Side-chain replacements in a minibinder against a Fluviicola DUF7832 protein

The target was a DUF7832 domain-containing protein from Fluviicola, possibly one domain of it: MASIDQANWHYGGDFPKGLPKENGGTHIGMYLNWIIDNNLLEKTFLEDSAEGIQKVKSRKITGREFLFEYCDEKLLEYFLNEEGLEFTTRYYKRLGTYMYDYDELLKGKYDSLYEIPNTWENYDLITTKITKEFEKWKSRRTKKSWQFWKK

The starting design was a 77-residue minibinder: DEEELEEEIELLLRLLRRIDRALEAVRNAQEFIEENGEGSEEGEEAMNELSRINDKLQEMAIKIYRRIRELEEELEQ

Predicted structure:
């Protein structure tokens, strides 16, 4: 099954010495956390992971913990419902700006993106931006449909 | 000089598209190694080097996008 991103793609090579491998998944976990909070999961995956999803929604665990405990470190395409996958393909994958937004908002004084702390404060900052991009994407999708009908 | 700014933005978008294709190729190779090559010394070394390349390409993409945003802001003036 196709993968959107995985922590193990990041914690090899020049990954900062001394950081735990979980830090390679912080950006993935925050994004997946947002997917969960916005009900963009595929139905079967939601049902199979219901306990973990409830823990994320109540902030008992972070999206990074969910990624490692329930997802084998991988954000896979089949986790997402149709709307979630379409947005993620546009925003996270090819030519998407998620990593730019993550860097711009959160990197601050850190030398590496992998040093950004996995905190709810950082999650709240990045999710404000993700939600704005999601609403912008939905607005443009509606315009395209209307333009086709007018012609 | 709006025409020059628009031309630079277009060239940067074309570059960004090529970097994105390189990222896809790197990730496809990482997936191949996971499916077929884990446990070999060569597969493990390749995975580590591909992670380095992935990070470099991502850094390049971020810088290019930042430059595009700067140029778009100049056009606004």
């Amino acid at each position: 099954m196709a993968s959107i991103d995985q922590a193990n793609w990041h914690y090899g090579g020049d990954f900062p010495k001394g950081l735990p491998k979980e830090n390679g998944g912080t950006h993935i976990g925050m994004y997946l956390n947002w997917i969960i909070d916005n009900n963009l999961l595929e139905k079967t995956f939601l049902e199979d992971s219901a306990e973990g999803i409830q823990k994320v929604k109540s902030r008992k665990i972070t999206g990074r913990e969910f990624l490692f405990e329930y997802c084998d470190e991988k954000l896979l395409e089949y986790f997402l419902n149709e709307e979630g996958l379409e947005f993620t393909t546009r925003y996270y994958k090819r030519l998407g700006t998620y990593m730019y937004d993550y860097d711009e908002l959160l990197k601050g004084k850190y030398d590496s993106l992998y040093e950004i702390p996995n905190t709810w404060e950082n999650y709240d900052l990045i999710t404000t931006k993700i939600t704005k991009e999601f609403e912008k994407w939905k607005s443009r999708r509606t315009k395209k449909s209307w333009q086709f009908w007018k012609k | 000089d709006e025409e020059e700014l628009e031309e630079e933005i277009e060239l940067l978008l074309r570059l960004l598209r090529r970097i994105d294709r390189a990222l896809e190729a790197v990730r496809n190779a990482q997936e191949f190694i996971e499916e077929n090559g884990e446990g070999s010394e060569e597969g493990e070394e390749a995975m580590n080097e591909l992670s380095r390349i992935n990070d470099k390409l991502q850094e390049m993409a971020i810088k290019i996008y930042r430059r595009i945003r700067e140029l778009e802001e100049e056009l606004e003036q």

The binder lay against the target with two helices. On helix 1, L16 and D20 met the target's R94–L95 segment, while R27, Q30 and E31 gathered around target W9 and E34 hydrogen-bonded to target Q6 and N8. On helix 2, S51 and R52 met the target's W9–D14 stretch, and D55 hydrogen-bonded to target Y114. Farther along, binder Q58, I62, Y65, R66 and R69 covered the target helix bearing T97, M99, Y100 and D103.

All structures and binding effects here were computed from modelled interfaces, and none was measured. Each design was built on the best one so far, called the reference, and compared with it. Replacements always name binder residues.

Design 1. In silico, Q30->Y with A61->K raised affinity for the target. On helix 1, Q30 had only rested against target W9, whereas the larger tyrosine lay against both N8 and W9 and hydrogen-bonded to the N8 backbone. On helix 2, A61 had made no lasting contact, but lysine was long enough to hydrogen-bond to the backbone of target R94. Binder Y65 also gained a bond to the target L95 backbone, and binder R66 a salt bridge with target E104. Either replacement could have helped, and both were carried into the new reference.

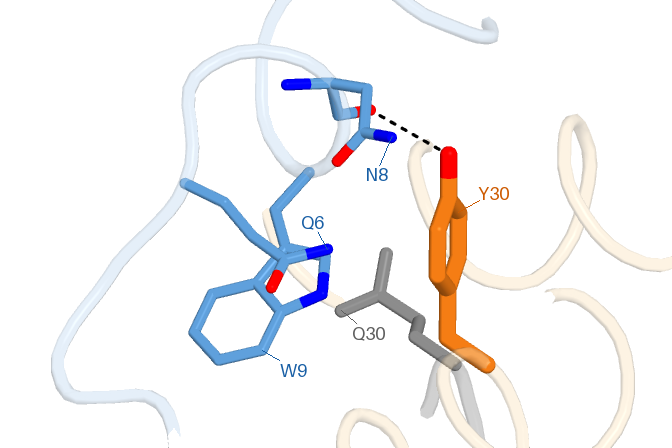
Q30->Y beside target Q6, N8 and W9, with the old side chain gray, the new one orange and target residues blue. Throughout, dashed lines are the polar contacts of just the one model drawn; the discussion ignores those that don't recur across predictions.

Design 2. The variant with R27->V and I62->W was predicted to bind far worse and was dropped. R27 on helix 1 had lain against target W9, and I62 on helix 2 against target M99, Y100 and D103. No reliable pose emerged, so the new contacts were unknown. Valine may have covered W9 poorly, or tryptophan may have crowded the interface, but the two effects could not be separated.

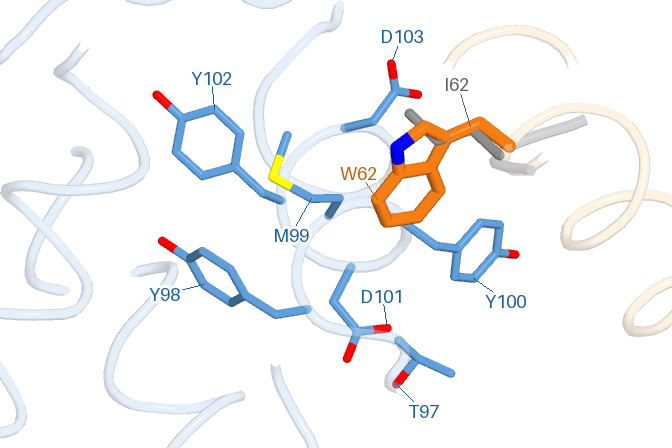
I62->W, laid onto the earlier design's pose, near target M99, Y100 and D103.

Design 3. With R69->V, predicted binding deteriorated sharply against the reference. R69, late in helix 2, had rested on target Y100, and the variant could not be placed on the target with confidence. Arginine can lay a long chain and a flat, charged tip along an aromatic ring. Valine offers neither, which plausibly explained the loss.

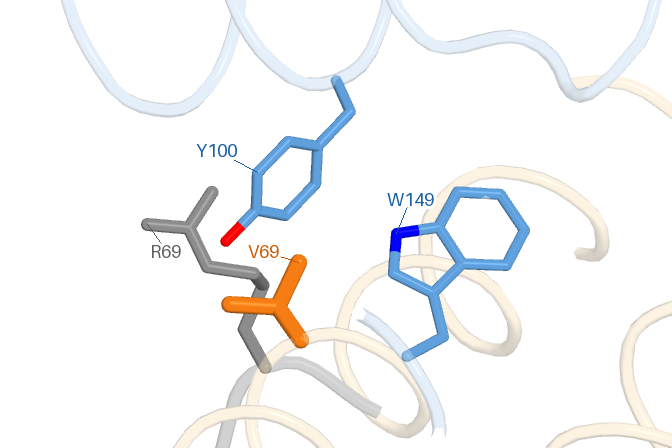
R69->V near target Y100 and W149.

Design 4. R17->E, N48->S and Y65->V together read as a large gain in predicted affinity. On helix 1, R17 had leaned on target L95, and the glutamate instead formed a salt bridge with target R94, a sensible pairing for this basic patch. On helix 2, position 48 only grazed the target's glycine loop before and after. V65 kept the tyrosine's packing on target T97 and Y100, but gave up its contact with W149 and its bonds to the L95 and G96 backbone.

Binder L13 now reached target L95, and binder D20 paired with target K93, while Y30, E31 and E34 each lost a contact around the target's Q6–W9 stretch. Better charge matching and a less bulky fit may both have contributed, though no replacement was tested alone. All three entered the reference.

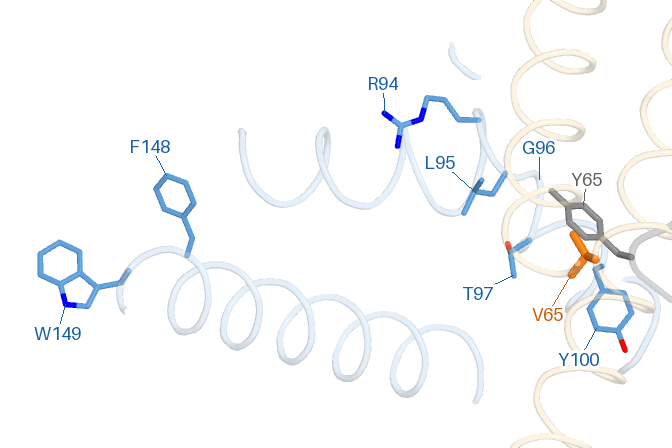
Y65->V near target L95, G96, T97, Y100 and W149.

Design 5. For S51->G, the computed verdict was a large loss. This helix 2 serine had hydrogen-bonded to the backbone of target W9 and G12 and nestled against G12. Glycine merely brushed G12 and G13, and binder Q58 lost contact with target M99. Exposed backbone suits a small polar partner, so losing the hydroxyl probably mattered, and glycine may also have loosened the helix. S51 stayed.

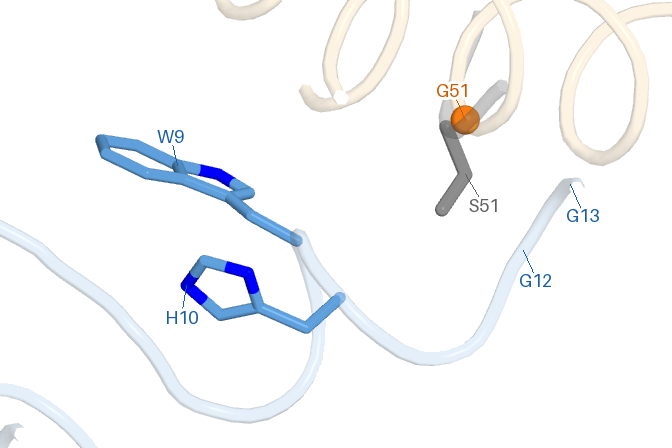
S51->G beside target W9, H10, G12 and G13.

Design 6. The combination of D20->Q, E31->Q and R69->Y was strongly unfavorable for predicted binding. Q20 still touched target K93 and R94 but lacked the aspartate's salt bridge to K93. E31 had hydrogen-bonded to target Q6 and W9, whereas Q31 only skimmed M1. Y69 lay on target T97 and Y100 and hydrogen-bonded to D101, but the salt bridges that R69 made to D101 and E133 in this reference were gone. Binder E24 and Q58 also lost packing. Removing three charges from polar contacts probably outweighed the new interactions, although no single replacement could be blamed. None was kept.

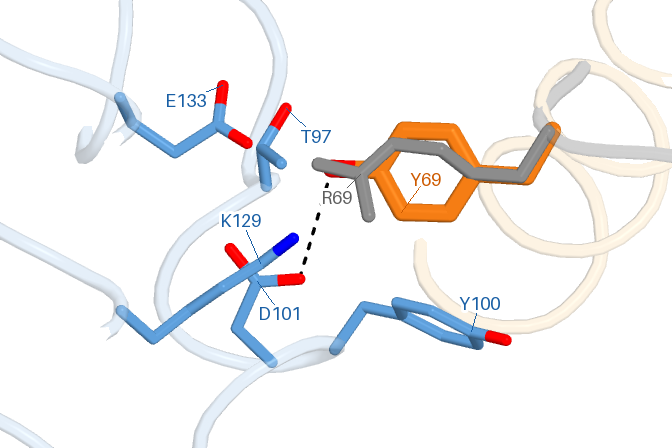
R69->Y among target T97, Y100, D101, K129 and E133.

Design 7. In silico, L16->I lowered affinity considerably, and it was not retained. Both side chains packed on target L95 from helix 1. However, binder L13 lost L95, and binder D20 lost its packing and salt bridge with target K93, while Y30, I62 and R66 gained contacts elsewhere. Isoleucine branches closer to the backbone than leucine, and that difference in shape may have shifted the helix.

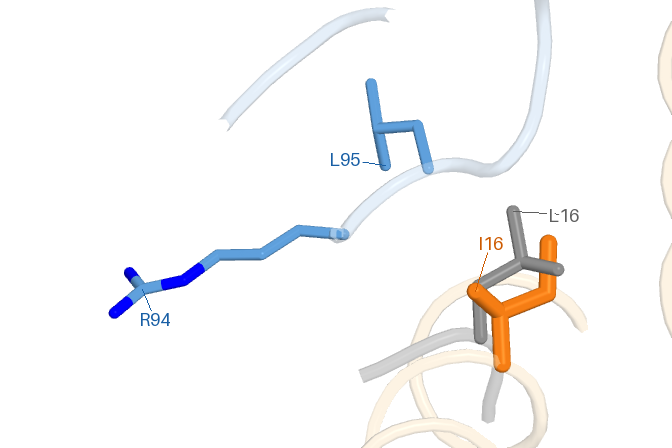
L16->I beside target R94 and L95.

Design 8. The variant with K61->H and I62->Y was expected to bind much worse and was set aside. K61 had hydrogen-bonded to the backbone of target K93 and R94, and I62 had packed on target M99 and Y100. The modelling found no dependable arrangement for the variant. Histidine may have lacked lysine's reach, or tyrosine may have been too bulky, but these remained guesses.

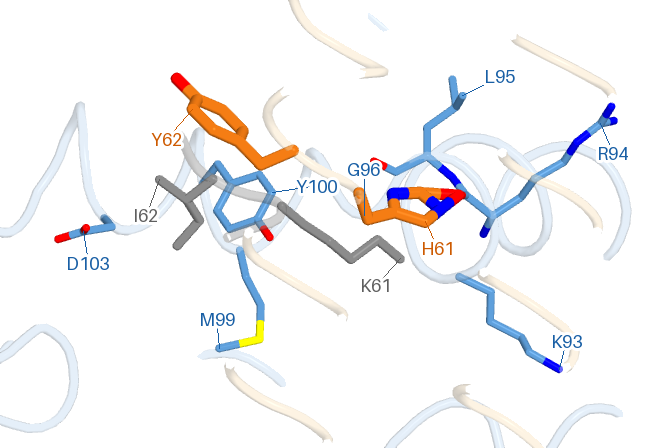
K61->H and I62->Y near target K93, R94, M99 and Y100.

Design 9. With R27->I, modelled binding fell far below that of the reference. Isoleucine still touched target W9, as arginine had. Binder E31 lost its hydrogen bond to target Q6 and binder Q58 its contact with target M99, although binder R66 gained a salt bridge with target E104. Hydrophobic contact alone was apparently insufficient here. A branched aliphatic group may have suited the tryptophan less well than arginine's flat, polar tip.

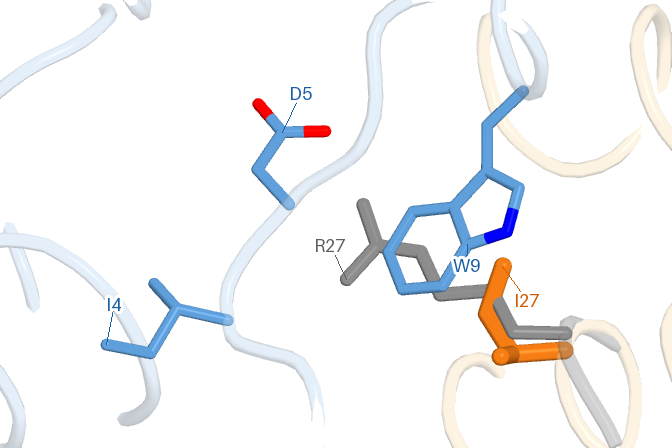
R27->I near target I4, D5 and W9.

Design 10. I62->A read as a large loss in predicted affinity. Isoleucine had packed against target M99 and Y100, and with alanine no convincing pose was found. As a lone replacement, this isolated position 62. A methyl group probably left too much of that hydrophobic surface uncovered, and I62 stayed.

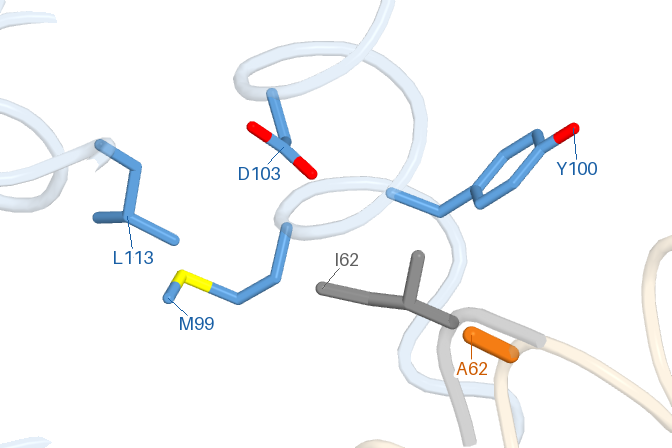
I62->A near target M99, Y100, D103 and L113.

Design 11. For L16->I, E24->W and I62->W together, the predicted verdict was a heavy loss, and all were discarded. L16 had touched target L95, E24 on helix 1 had formed a salt bridge with target K93, and I62 had covered target M99 and Y100. The variant's placement was too uncertain to show new contacts. Because L16->I had already fared badly alone, the result said little about either tryptophan.

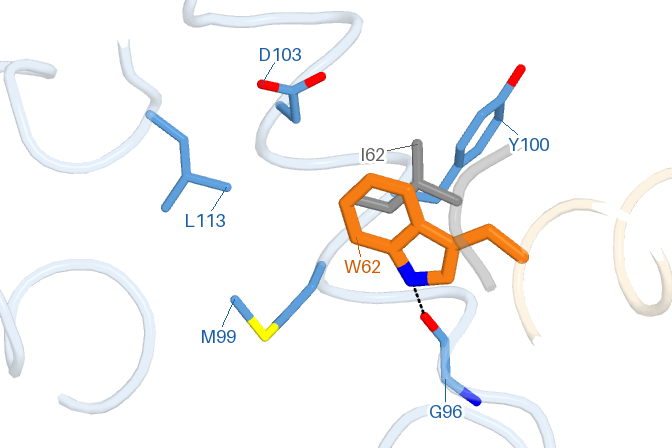
I62->W near target G96, M99, Y100, D103 and L113.

Design 12. K61->F was unfavorable for predicted binding, though less severely. Phenylalanine packed on target L95 and G96 but could not replace lysine's hydrogen bonds to the K93 and R94 backbone. Binder D20 moved from target K93 to L95, binder E24 paired with target R94, and binder L13 lost L95. This site seemed to prefer a long hydrogen-bond donor to extra nonpolar surface, and K61 was retained.

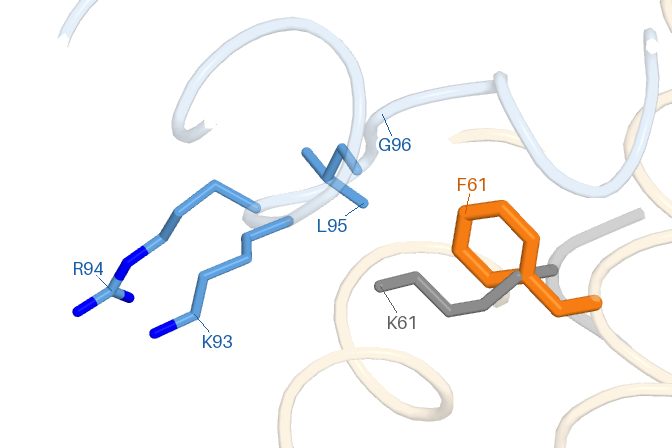
K61->F beside target K93, R94, L95 and G96.

Design 13. In silico, E31->W greatly lowered affinity and was rejected. The helix 1 glutamate had hydrogen-bonded to target Q6 and W9, while tryptophan made only glancing contact with M1, S3, Q6 and W9. Its bulk apparently bought no close packing to offset the lost bonds. Glutamine had also lost them in design 6, which suggested a preference for the carboxylate.

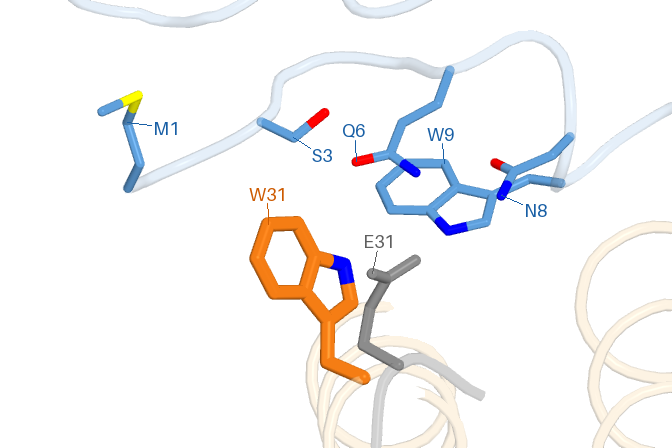
E31->W near target M1, S3, Q6, N8 and W9.

Design 14. The R69->E variant was predicted to bind far worse and was dropped. R69 had lain on target Y100 and formed salt bridges with D101 and E133, despite the like charge of nearby target K129. No trustworthy pose remained, but glutamate would presumably have repelled both acidic partners. Together with the valine and tyrosine designs, this pointed to a need for a long, positive side chain.

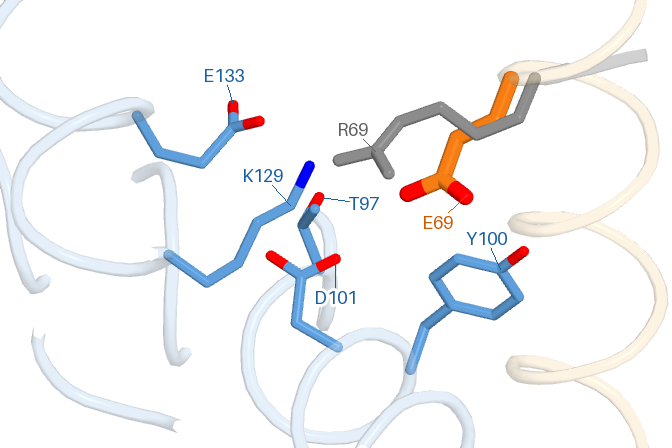
R69->E, laid onto the earlier design's pose, near target Y100, D101, K129 and E133.

Design 15. With L16->F, computed binding deteriorated steeply against the reference. Phenylalanine touched target R94 as well as L95, and binder Y30, E31 and R66 picked up contacts. Yet binder L13 again lost target L95, and binder D20 again lost target K93. Two different hydrophobic replacements had now disturbed the same neighbours, suggesting that leucine's particular shape seated helix 1. L16 was kept.

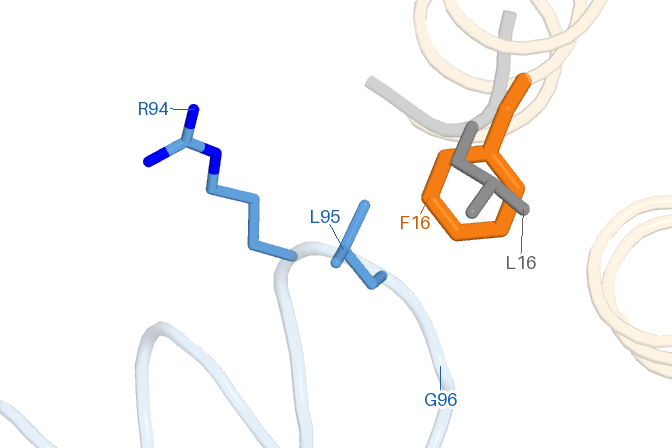
L16->F beside target R94, L95 and G96.

Design 16. R27->H read as a gain in predicted affinity and was carried forward. Histidine packed on target W9, as arginine had. Binder Y30 regained contact with target N8, and binder S48 made a backbone-to-backbone hydrogen bond with target G13, although binder Q58 lost target M99. The W9 contact alone did not explain the gain, since isoleucine had made it too. A compact, flat, polar ring may simply have fitted the tryptophan better.

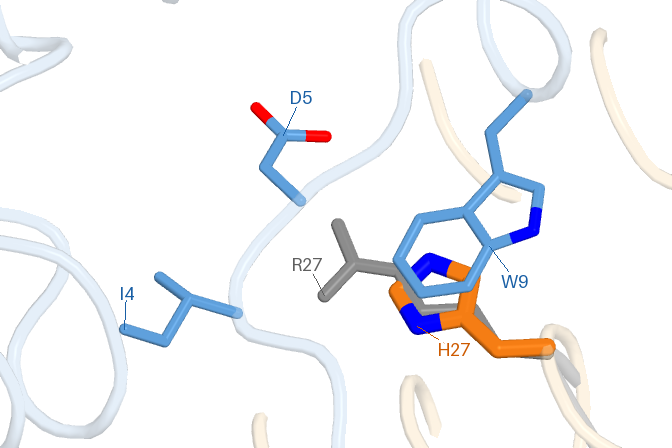
R27->H near target I4, D5 and W9.

The best overall was design 16, which carried R17->E, R27->H, Q30->Y, N48->S, A61->K and Y65->V. Its interface was modelled with confidence, and it was predicted to bind far better than the starting design.

Its sequence was: DEEELEEEIELLLRLLERIDRALEAVHNAYEFIEENGEGSEEGEEAMSELSRINDKLQEMKIKIVRRIRELEEELEQ

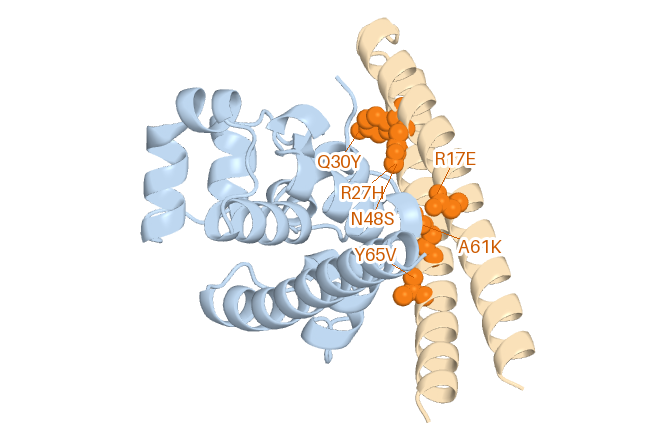
The whole final complex, with the target pale blue, the binder pale orange and side chains that differ from the start as orange spheres.

The predictions favored a binder that matched three regions of this target. Around target W9 and the adjoining loop, they favored a flat polar group at binder position 27, best histidine, a glutamate at 31 and a serine at 51 for hydrogen bonds. At target K93–L95, they favored leucine at binder position 16 and lysine at 61 to reach the backbone, with acidic D20 and E24 facing the target's positive charge. Over target M99 and Y100, they favored a medium-sized hydrophobic isoleucine at binder position 62, and arginine at 69 to cover Y100 and pair with D101 and E133. Binder E17, Y30, S48 and V65 were favored only as parts of combinations.

The predictions argued against isoleucine or phenylalanine at binder position 16, branched aliphatic groups at 27, tryptophan at 31, glycine at 51, phenylalanine at 61, alanine at 62, and removing or reversing the charge at 69. Large aromatics at 62 also appeared only in poorly faring designs, though never alone. In general, hydrophobic bulk was a poor predicted substitute for a well-placed hydrogen bond or salt bridge.